A Nanobody Against a Yersiniaceae Transcriptional Regulator

The target was a transcriptional regulator from Yersiniaceae, or possibly one domain of it: MNTGNTISNRAKSRRIELGLTQAEVAELAGITQQSYQQLEAGKTKKPRNLLEISSALKCTAQWLMYGKAKLSA

The starting binder was a nanobody, numbered here sequentially along its chain: QVQLQESGGGLVQAGGSLRLSCAASGTTVSSNAVGWYRQAPGKERELVAGILRSGSTIYADSVKGRFTISRDNAKNTVYLQMNSLKPEDTAVYYCAVNRINRGSGYDLYRYWGQGTQVTVSS

Modelled complex:
């Protein structure tokens, strides 16, 4: 459900809740699996495709980036 | 080069059904993730449904149980069957294909159709 206070932990927690692999999220977001893996590994603080990634994780970009507001408005 | 052509939109009464089609050329729908997105006036575009190369499907919570995404590889077409339509489903619906460039690095392209209007009257 929730984890730590980082974009990487929120992305990972949400992906697991949705039952998706990293490859599947990357595929939906239109980025490489490597790029998505780097986000979950904490190596990407401001992902270039934030909107695409949050859409693939069925959450708002605001929630994904900052952990504020509910998953869906 | 990649072209997507949506069709099947229109006016429908609440509770009705529509079937959207996304015909692709310049790429194959089985080799890429394909998604249906919608955007209502004054709102952000949102993913409605997606179908992955594996055939696995993903749905927004607001449409789960009502919408079904499917793929016909022989026709190179992806469909969105929309049942039990509600006024809040009113939006322009777009299909999108995520084409993975075979080059190295962070080099992906998303291609969009022109969109098809769906209007659900109460």

The site lay mainly along the target's stretch from Gly19 to Ser35, which includes helical Glu24, Glu27 and Leu28 and a loop at Gly30 to Thr32, with a second patch around Glu52 to Lys58. All structures and effects on binding described here came from computation rather than experiment. The starting nanobody, the initial running best, could not be placed on the target with confidence.

The first round changed the binder's isoleucine 58 to threonine, in CDR2, and left predicted binding about the same. Neither version had a reliable pose, so there were no contacts to compare, and the edit was set aside.

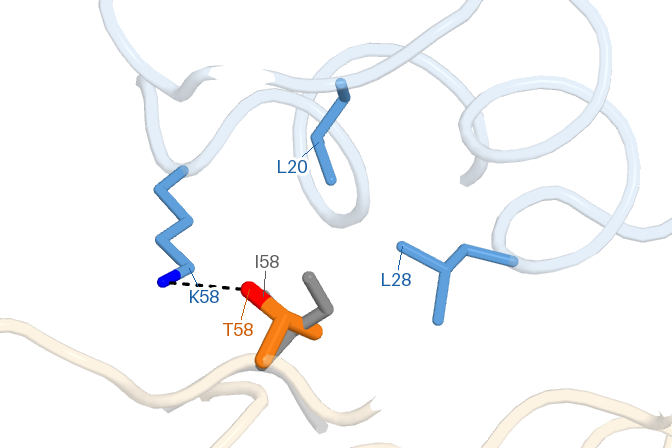
Isoleucine 58 to threonine near target Leu20, Leu28 and Lys58, with the old side chain gray, the new one orange and target residues blue. Throughout, dashed lines are the polar contacts of just the one model drawn; some don't hold up in repeat predictions, and the text doesn't count them.

The second round changed arginine 53 to asparagine, also in CDR2, and came out behind in the prediction. A long, positive side chain became short and neutral, but without a settled pose the loss could not be traced to a contact.

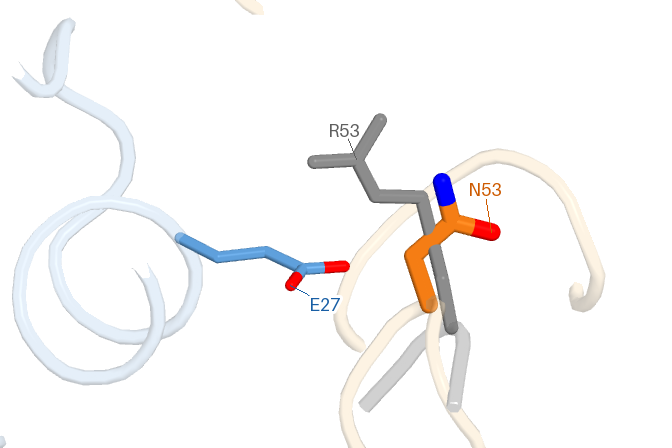
Arginine 53 to asparagine, shown with target Glu27.

Arginine 53 to methionine, in the third round, also underperformed in silico. The pose stayed uncertain. Methionine retains much of arginine's length, so the two substitutions together suggested that the charged tip mattered. Arg53 stayed.

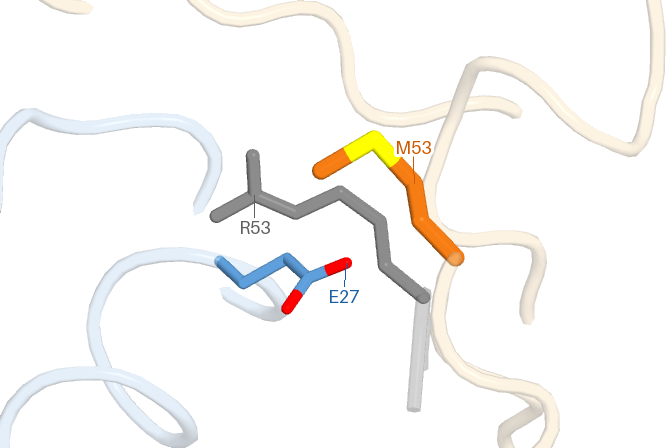
Arginine 53 to methionine, shown with target Glu27.

The fourth round combined serine 56 to proline and tyrosine 59 to tryptophan in CDR2 with leucine 108 to threonine in CDR3, and was predicted to impair binding. No dependable pose emerged, and no single edit could be blamed. All three were dropped.

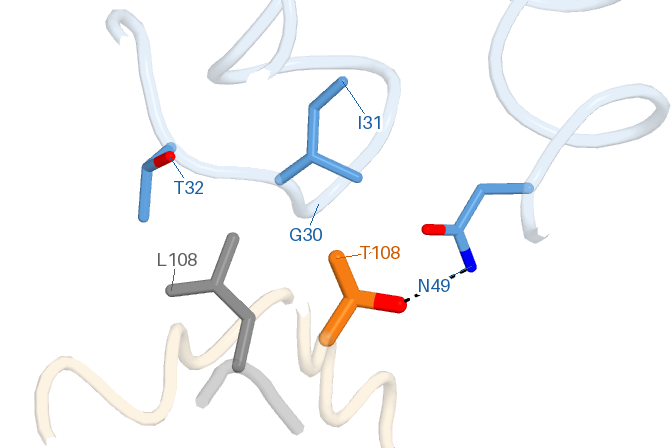
Leucine 108 to threonine, shown with target Gly30, Ile31, Thr32 and Asn49.

In the fifth round, serine 56 to lysine was predicted to improve binding. The nanobody now had a credible pose, in which Lys56 packed against the target's Glu24, formed a salt bridge with it and hydrogen-bonded to the backbone of Gly19. Lysine offers reach and positive charge that serine lacks, which probably helped anchor CDR2 on this acidic helix. This design became the running best.

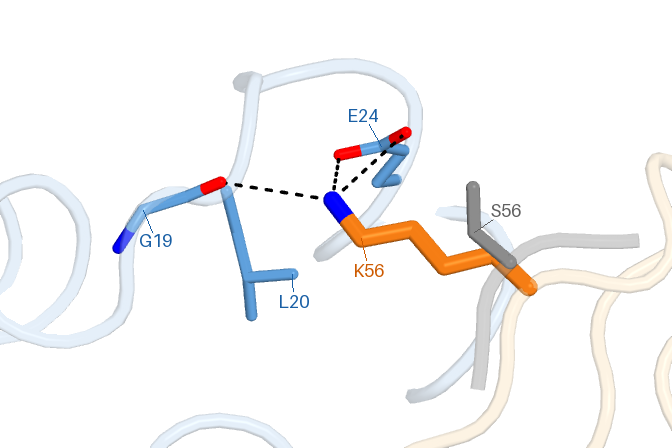
Serine 56 to lysine, shown with target Gly19, Leu20 and Glu24.

Glycine 105 to proline, in CDR3, made little predicted difference in the sixth round. Both residues only grazed the target's Thr32, so this peripheral position apparently tolerated a stiffer backbone without profiting from it. Gly105 was retained.

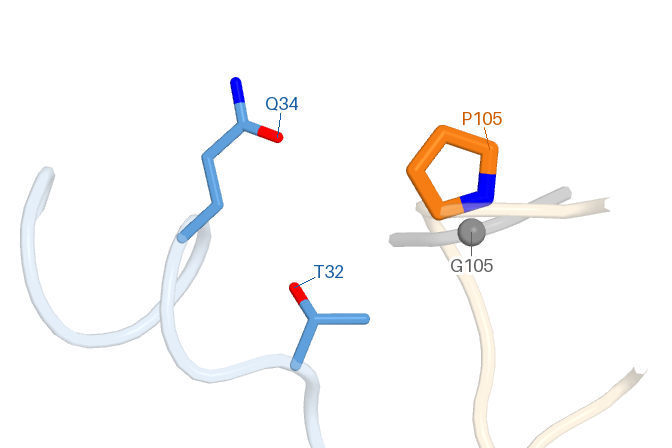
Glycine 105 to proline, shown with target Thr32 and Gln34.

The seventh round changed asparagine 98 to tyrosine, in CDR3, and came out behind in the prediction. Asn98 had hydrogen-bonded to the target's backbone at Glu27 and Leu28 and rested against Gly30. With tyrosine, the pose became uncertain. A compact amide suits the exposed backbone at a helix end, and a large ring probably could not reproduce that fit. The edit was discarded.

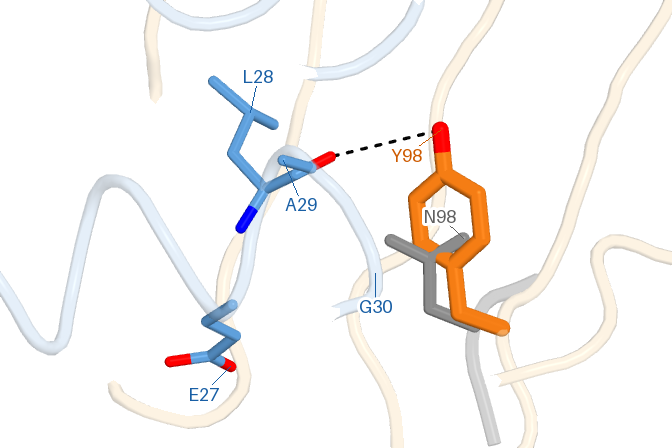
Asparagine 98 to tyrosine, shown with target Glu27, Leu28, Ala29 and Gly30.

The eighth round returned to isoleucine 58 to threonine, now alongside Lys56, and it outperformed the running best in silico. Isoleucine had packed against the target's Leu28 and Lys58. Threonine kept the Leu28 contact and hydrogen-bonded to the lysine, although the binder's Tyr59 lost a backbone hydrogen bond to that lysine and its Asp61 lost a salt bridge to it. The hydroxyl may have become useful only once CDR2 was anchored, which would explain the neutral first round. Thr58 was carried forward.

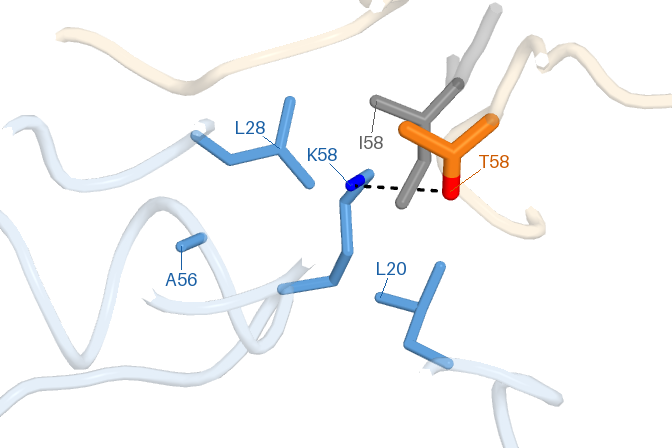
Isoleucine 58 to threonine, shown with target Leu20, Leu28, Ala56 and Lys58.

The ninth round joined leucine 52 to phenylalanine in CDR2 with isoleucine 100 to arginine and tyrosine 106 to glycine in CDR3, and came out far ahead in the prediction. Leu52 had packed on the target's Glu24, Glu27 and Leu28, and the phenyl ring also reached Leu20. The binder's Ala33 gained a backbone hydrogen bond to Glu27, and both Ala33 and framework Leu47 now packed on Leu28, while Thr58 moved off it. Position 100 made no lasting contact before or after, and Gly106 only brushed Thr32. The contacts pointed to Phe52, but this round could not divide the credit. All three edits entered the running best.

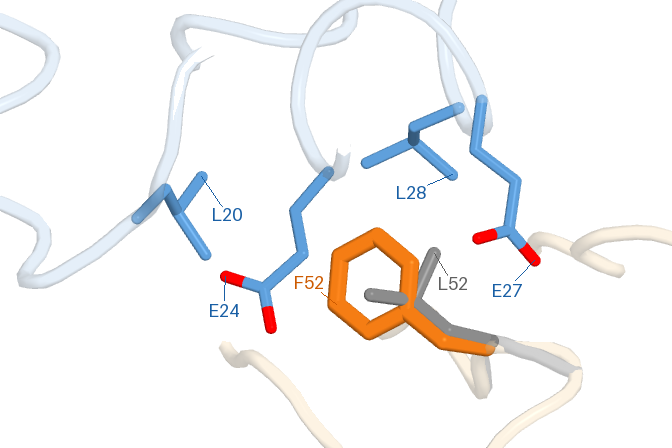
Leucine 52 to phenylalanine, shown with target Leu20, Glu24, Glu27 and Leu28.

Phenylalanine 52 to isoleucine, tyrosine 59 to valine and arginine 110 to leucine made up the tenth round, which was predicted to impair binding severely. The variant had no reliable pose. It gave up the Phe52 ring and the hydrogen bond from Arg110, in CDR3, to the target's Leu28 backbone, whereas Tyr59 had scarcely met the target's Lys58. The individual costs were unresolved, and none of the edits was kept.

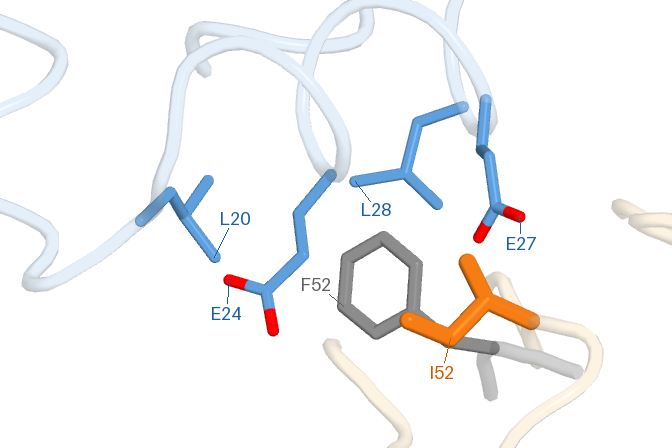
Phenylalanine 52 to isoleucine, shown with target Leu20, Glu24, Glu27 and Leu28.

The eleventh round changed phenylalanine 52 to leucine, leucine 108 to isoleucine and arginine 110 to lysine, and underperformed in silico. Leu52 fell short of the target's Leu20, and the contacts Ala33 and Leu47 had recently gained disappeared. Ile108 packed on Gly30 and Ile31 but lacked Leu108's backbone-to-backbone hydrogen bond with Gly30. Lys110 only skimmed Leu28 and Glu52, without arginine's hydrogen bond. Each edit was chemically conservative, yet a contact was lost at each position. The running best stood.

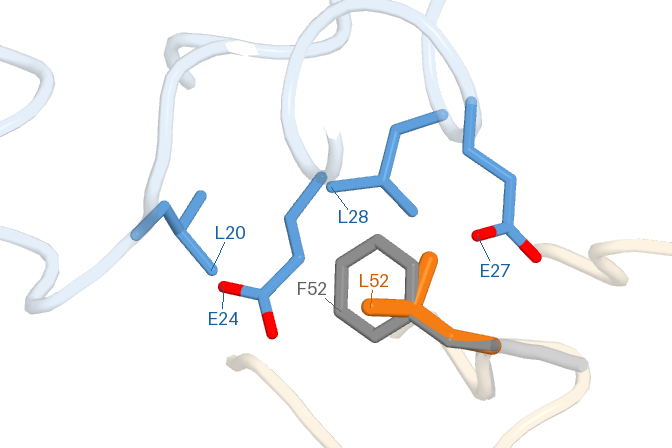
Phenylalanine 52 to leucine, shown with target Leu20, Glu24, Glu27 and Leu28.

In the twelfth round, asparagine 98 to threonine came out far behind in the prediction. Threonine still lay against the target's Gly30 but made neither hydrogen bond to the Glu27 and Leu28 backbone. Taken with the tyrosine result, this suggested that the position needed the particular reach and geometry of an amide. Asn98 remained.

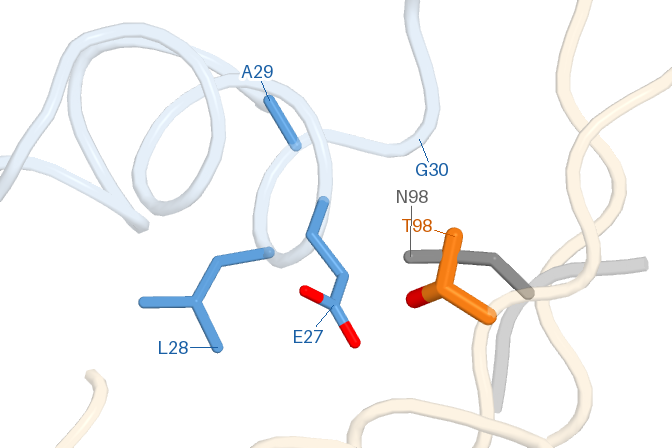
Asparagine 98 to threonine, shown with target Glu27, Leu28, Ala29 and Gly30.

The thirteenth round made phenylalanine 52 to leucine alone, which was predicted to impair binding. The contact with the target's Leu20 vanished, as did the Ala33 hydrogen bond to Glu27 and the packing of Ala33 and Leu47 on Leu28, while Thr58 returned to Leu28. This isolated a contribution from Phe52, whose ring appeared both to extend the hydrophobic contact and to seat its neighbors. Phe52 was kept.

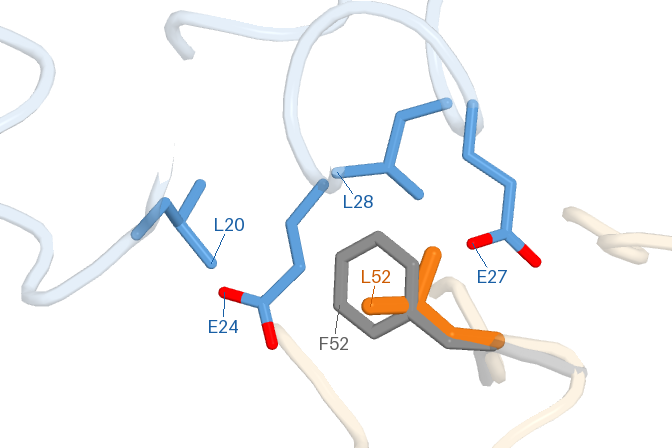
Phenylalanine 52 to leucine as a single edit, shown with target Leu20, Glu24, Glu27 and Leu28.

The fourteenth round combined alanine 33 to glutamate in CDR1, phenylalanine 52 to tryptophan and glycine 106 to aspartate, and underperformed badly in silico. The pose could no longer be trusted. Glutamate would bring negative charge beside the target's Glu27, and tryptophan might crowd the helix, but neither explanation was tested separately. The set was rejected.

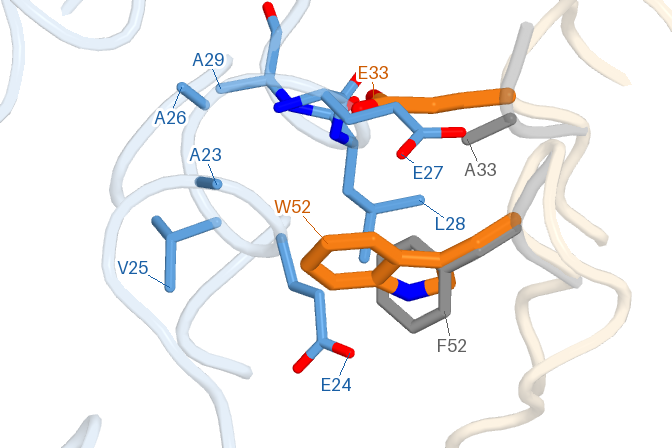
Phenylalanine 52 to tryptophan and alanine 33 to glutamate, laid onto the earlier design's pose beside target Ala23 through Ala29.

Phenylalanine 52 to leucine, lysine 56 to serine and glycine 106 to tyrosine came out far behind in the prediction in the fifteenth round. Besides the losses already seen with Leu52, Ser56 barely reached the target's Glu24 and gave up both the salt bridge and the Gly19 hydrogen bond. Tyr106 only grazed Thr32, Gln34 and Ser35. The drop exceeded that for Leu52 alone, consistent with Lys56 acting as an anchor, though Tyr106 may have contributed. The running best was unchanged.

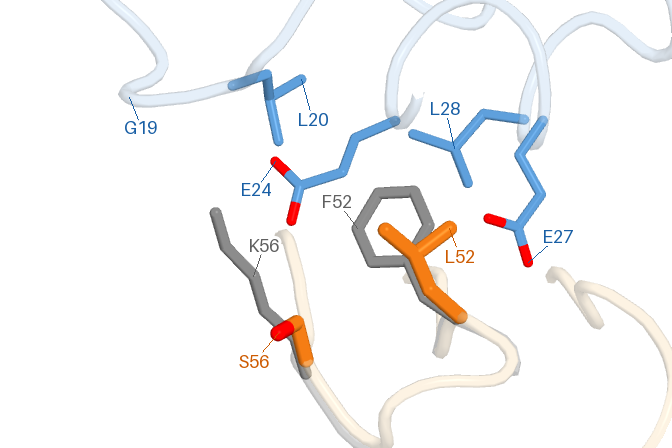
Phenylalanine 52 to leucine and lysine 56 to serine, shown with target Gly19, Leu20, Glu24, Glu27 and Leu28.

The sixteenth round changed arginine 110 to tyrosine and was predicted to impair binding greatly. Tyrosine kept a hydrogen bond to the target's Leu28 backbone, added one to Ala29 and packed on Ala29 and Glu52, while the binder's Leu108 gained contact with Ile31. These richer contacts did not explain the result. Losing a positive charge near Glu52 might have mattered, although lysine had not preserved arginine's hydrogen bond earlier. Arg110 stayed.

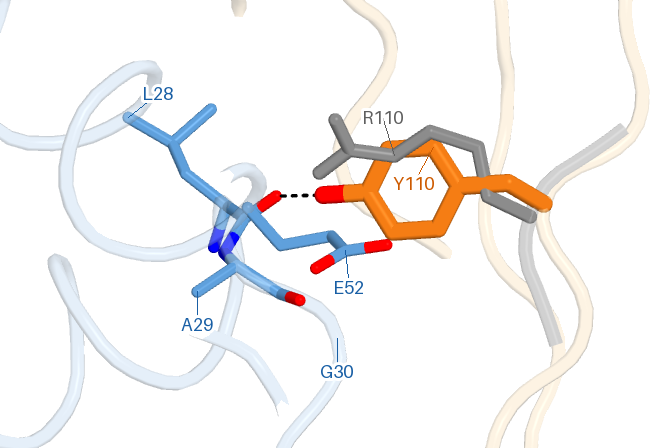
Arginine 110 to tyrosine, shown with target Leu28, Ala29, Gly30 and Glu52.

In the seventeenth round, alanine 33 to phenylalanine underperformed by a wide margin in silico. The ring still packed on the target's Glu27 and Leu28, but the backbone hydrogen bond to Glu27 was gone. The binder's Leu47 also lost contact with Leu28 and Ser55, and Thr58 lost its hydrogen bond to the target's Lys58. The extra bulk probably pushed the surfaces apart, and Ala33 was retained.

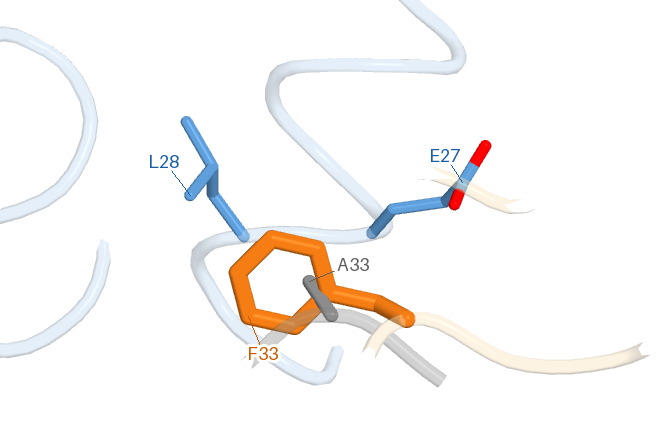
Alanine 33 to phenylalanine, shown with target Glu27 and Leu28.

The best design overall came from the ninth round and carried Phe52, Lys56, Thr58, Arg100 and Gly106. It came out far ahead of the start in the prediction, with a moderately confident modelled interface.

Its sequence was: QVQLQESGGGLVQAGGSLRLSCAASGTTVSSNAVGWYRQAPGKERELVAGIFRSGKTTYADSVKGRFTISRDNAKNTVYLQMNSLKPEDTAVYYCAVNRRNRGSGGDLYRYWGQGTQVTVSS

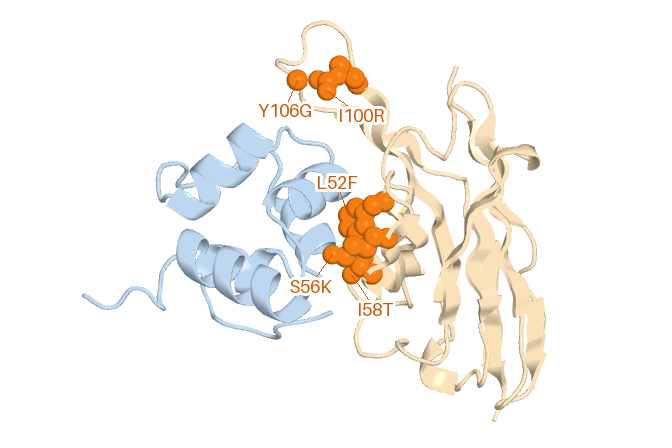
The final complex, with the target pale blue, the binder pale orange and side chains that differ from the start as orange spheres.

The predictions favored a binder that met the target's acidic helix with positive charge: Lys56 against Glu24, and Arg53, which formed a salt bridge with Glu27 in the final model. They favored phenylalanine at binder position 52 to span the target's Leu20 and Leu28, with a small Ala33 and framework Leu47 close around Leu28, and a polar Thr58 facing the target's Lys58. At the helix end and the following loop, they favored hydrogen bonds to the target's backbone, from Asn98 to Glu27 and Leu28, Arg110 to Leu28, Leu108 to Gly30 and Asp107 to Thr32. Binder positions 100, 105 and 106 made little direct contact. The changes to avoid, according to the predictions, were bulk at position 33, a smaller side chain at 52, loss of positive charge at 53 or 56, and replacement of Asn98 or Arg110, even when the substitute appeared to touch more of the target.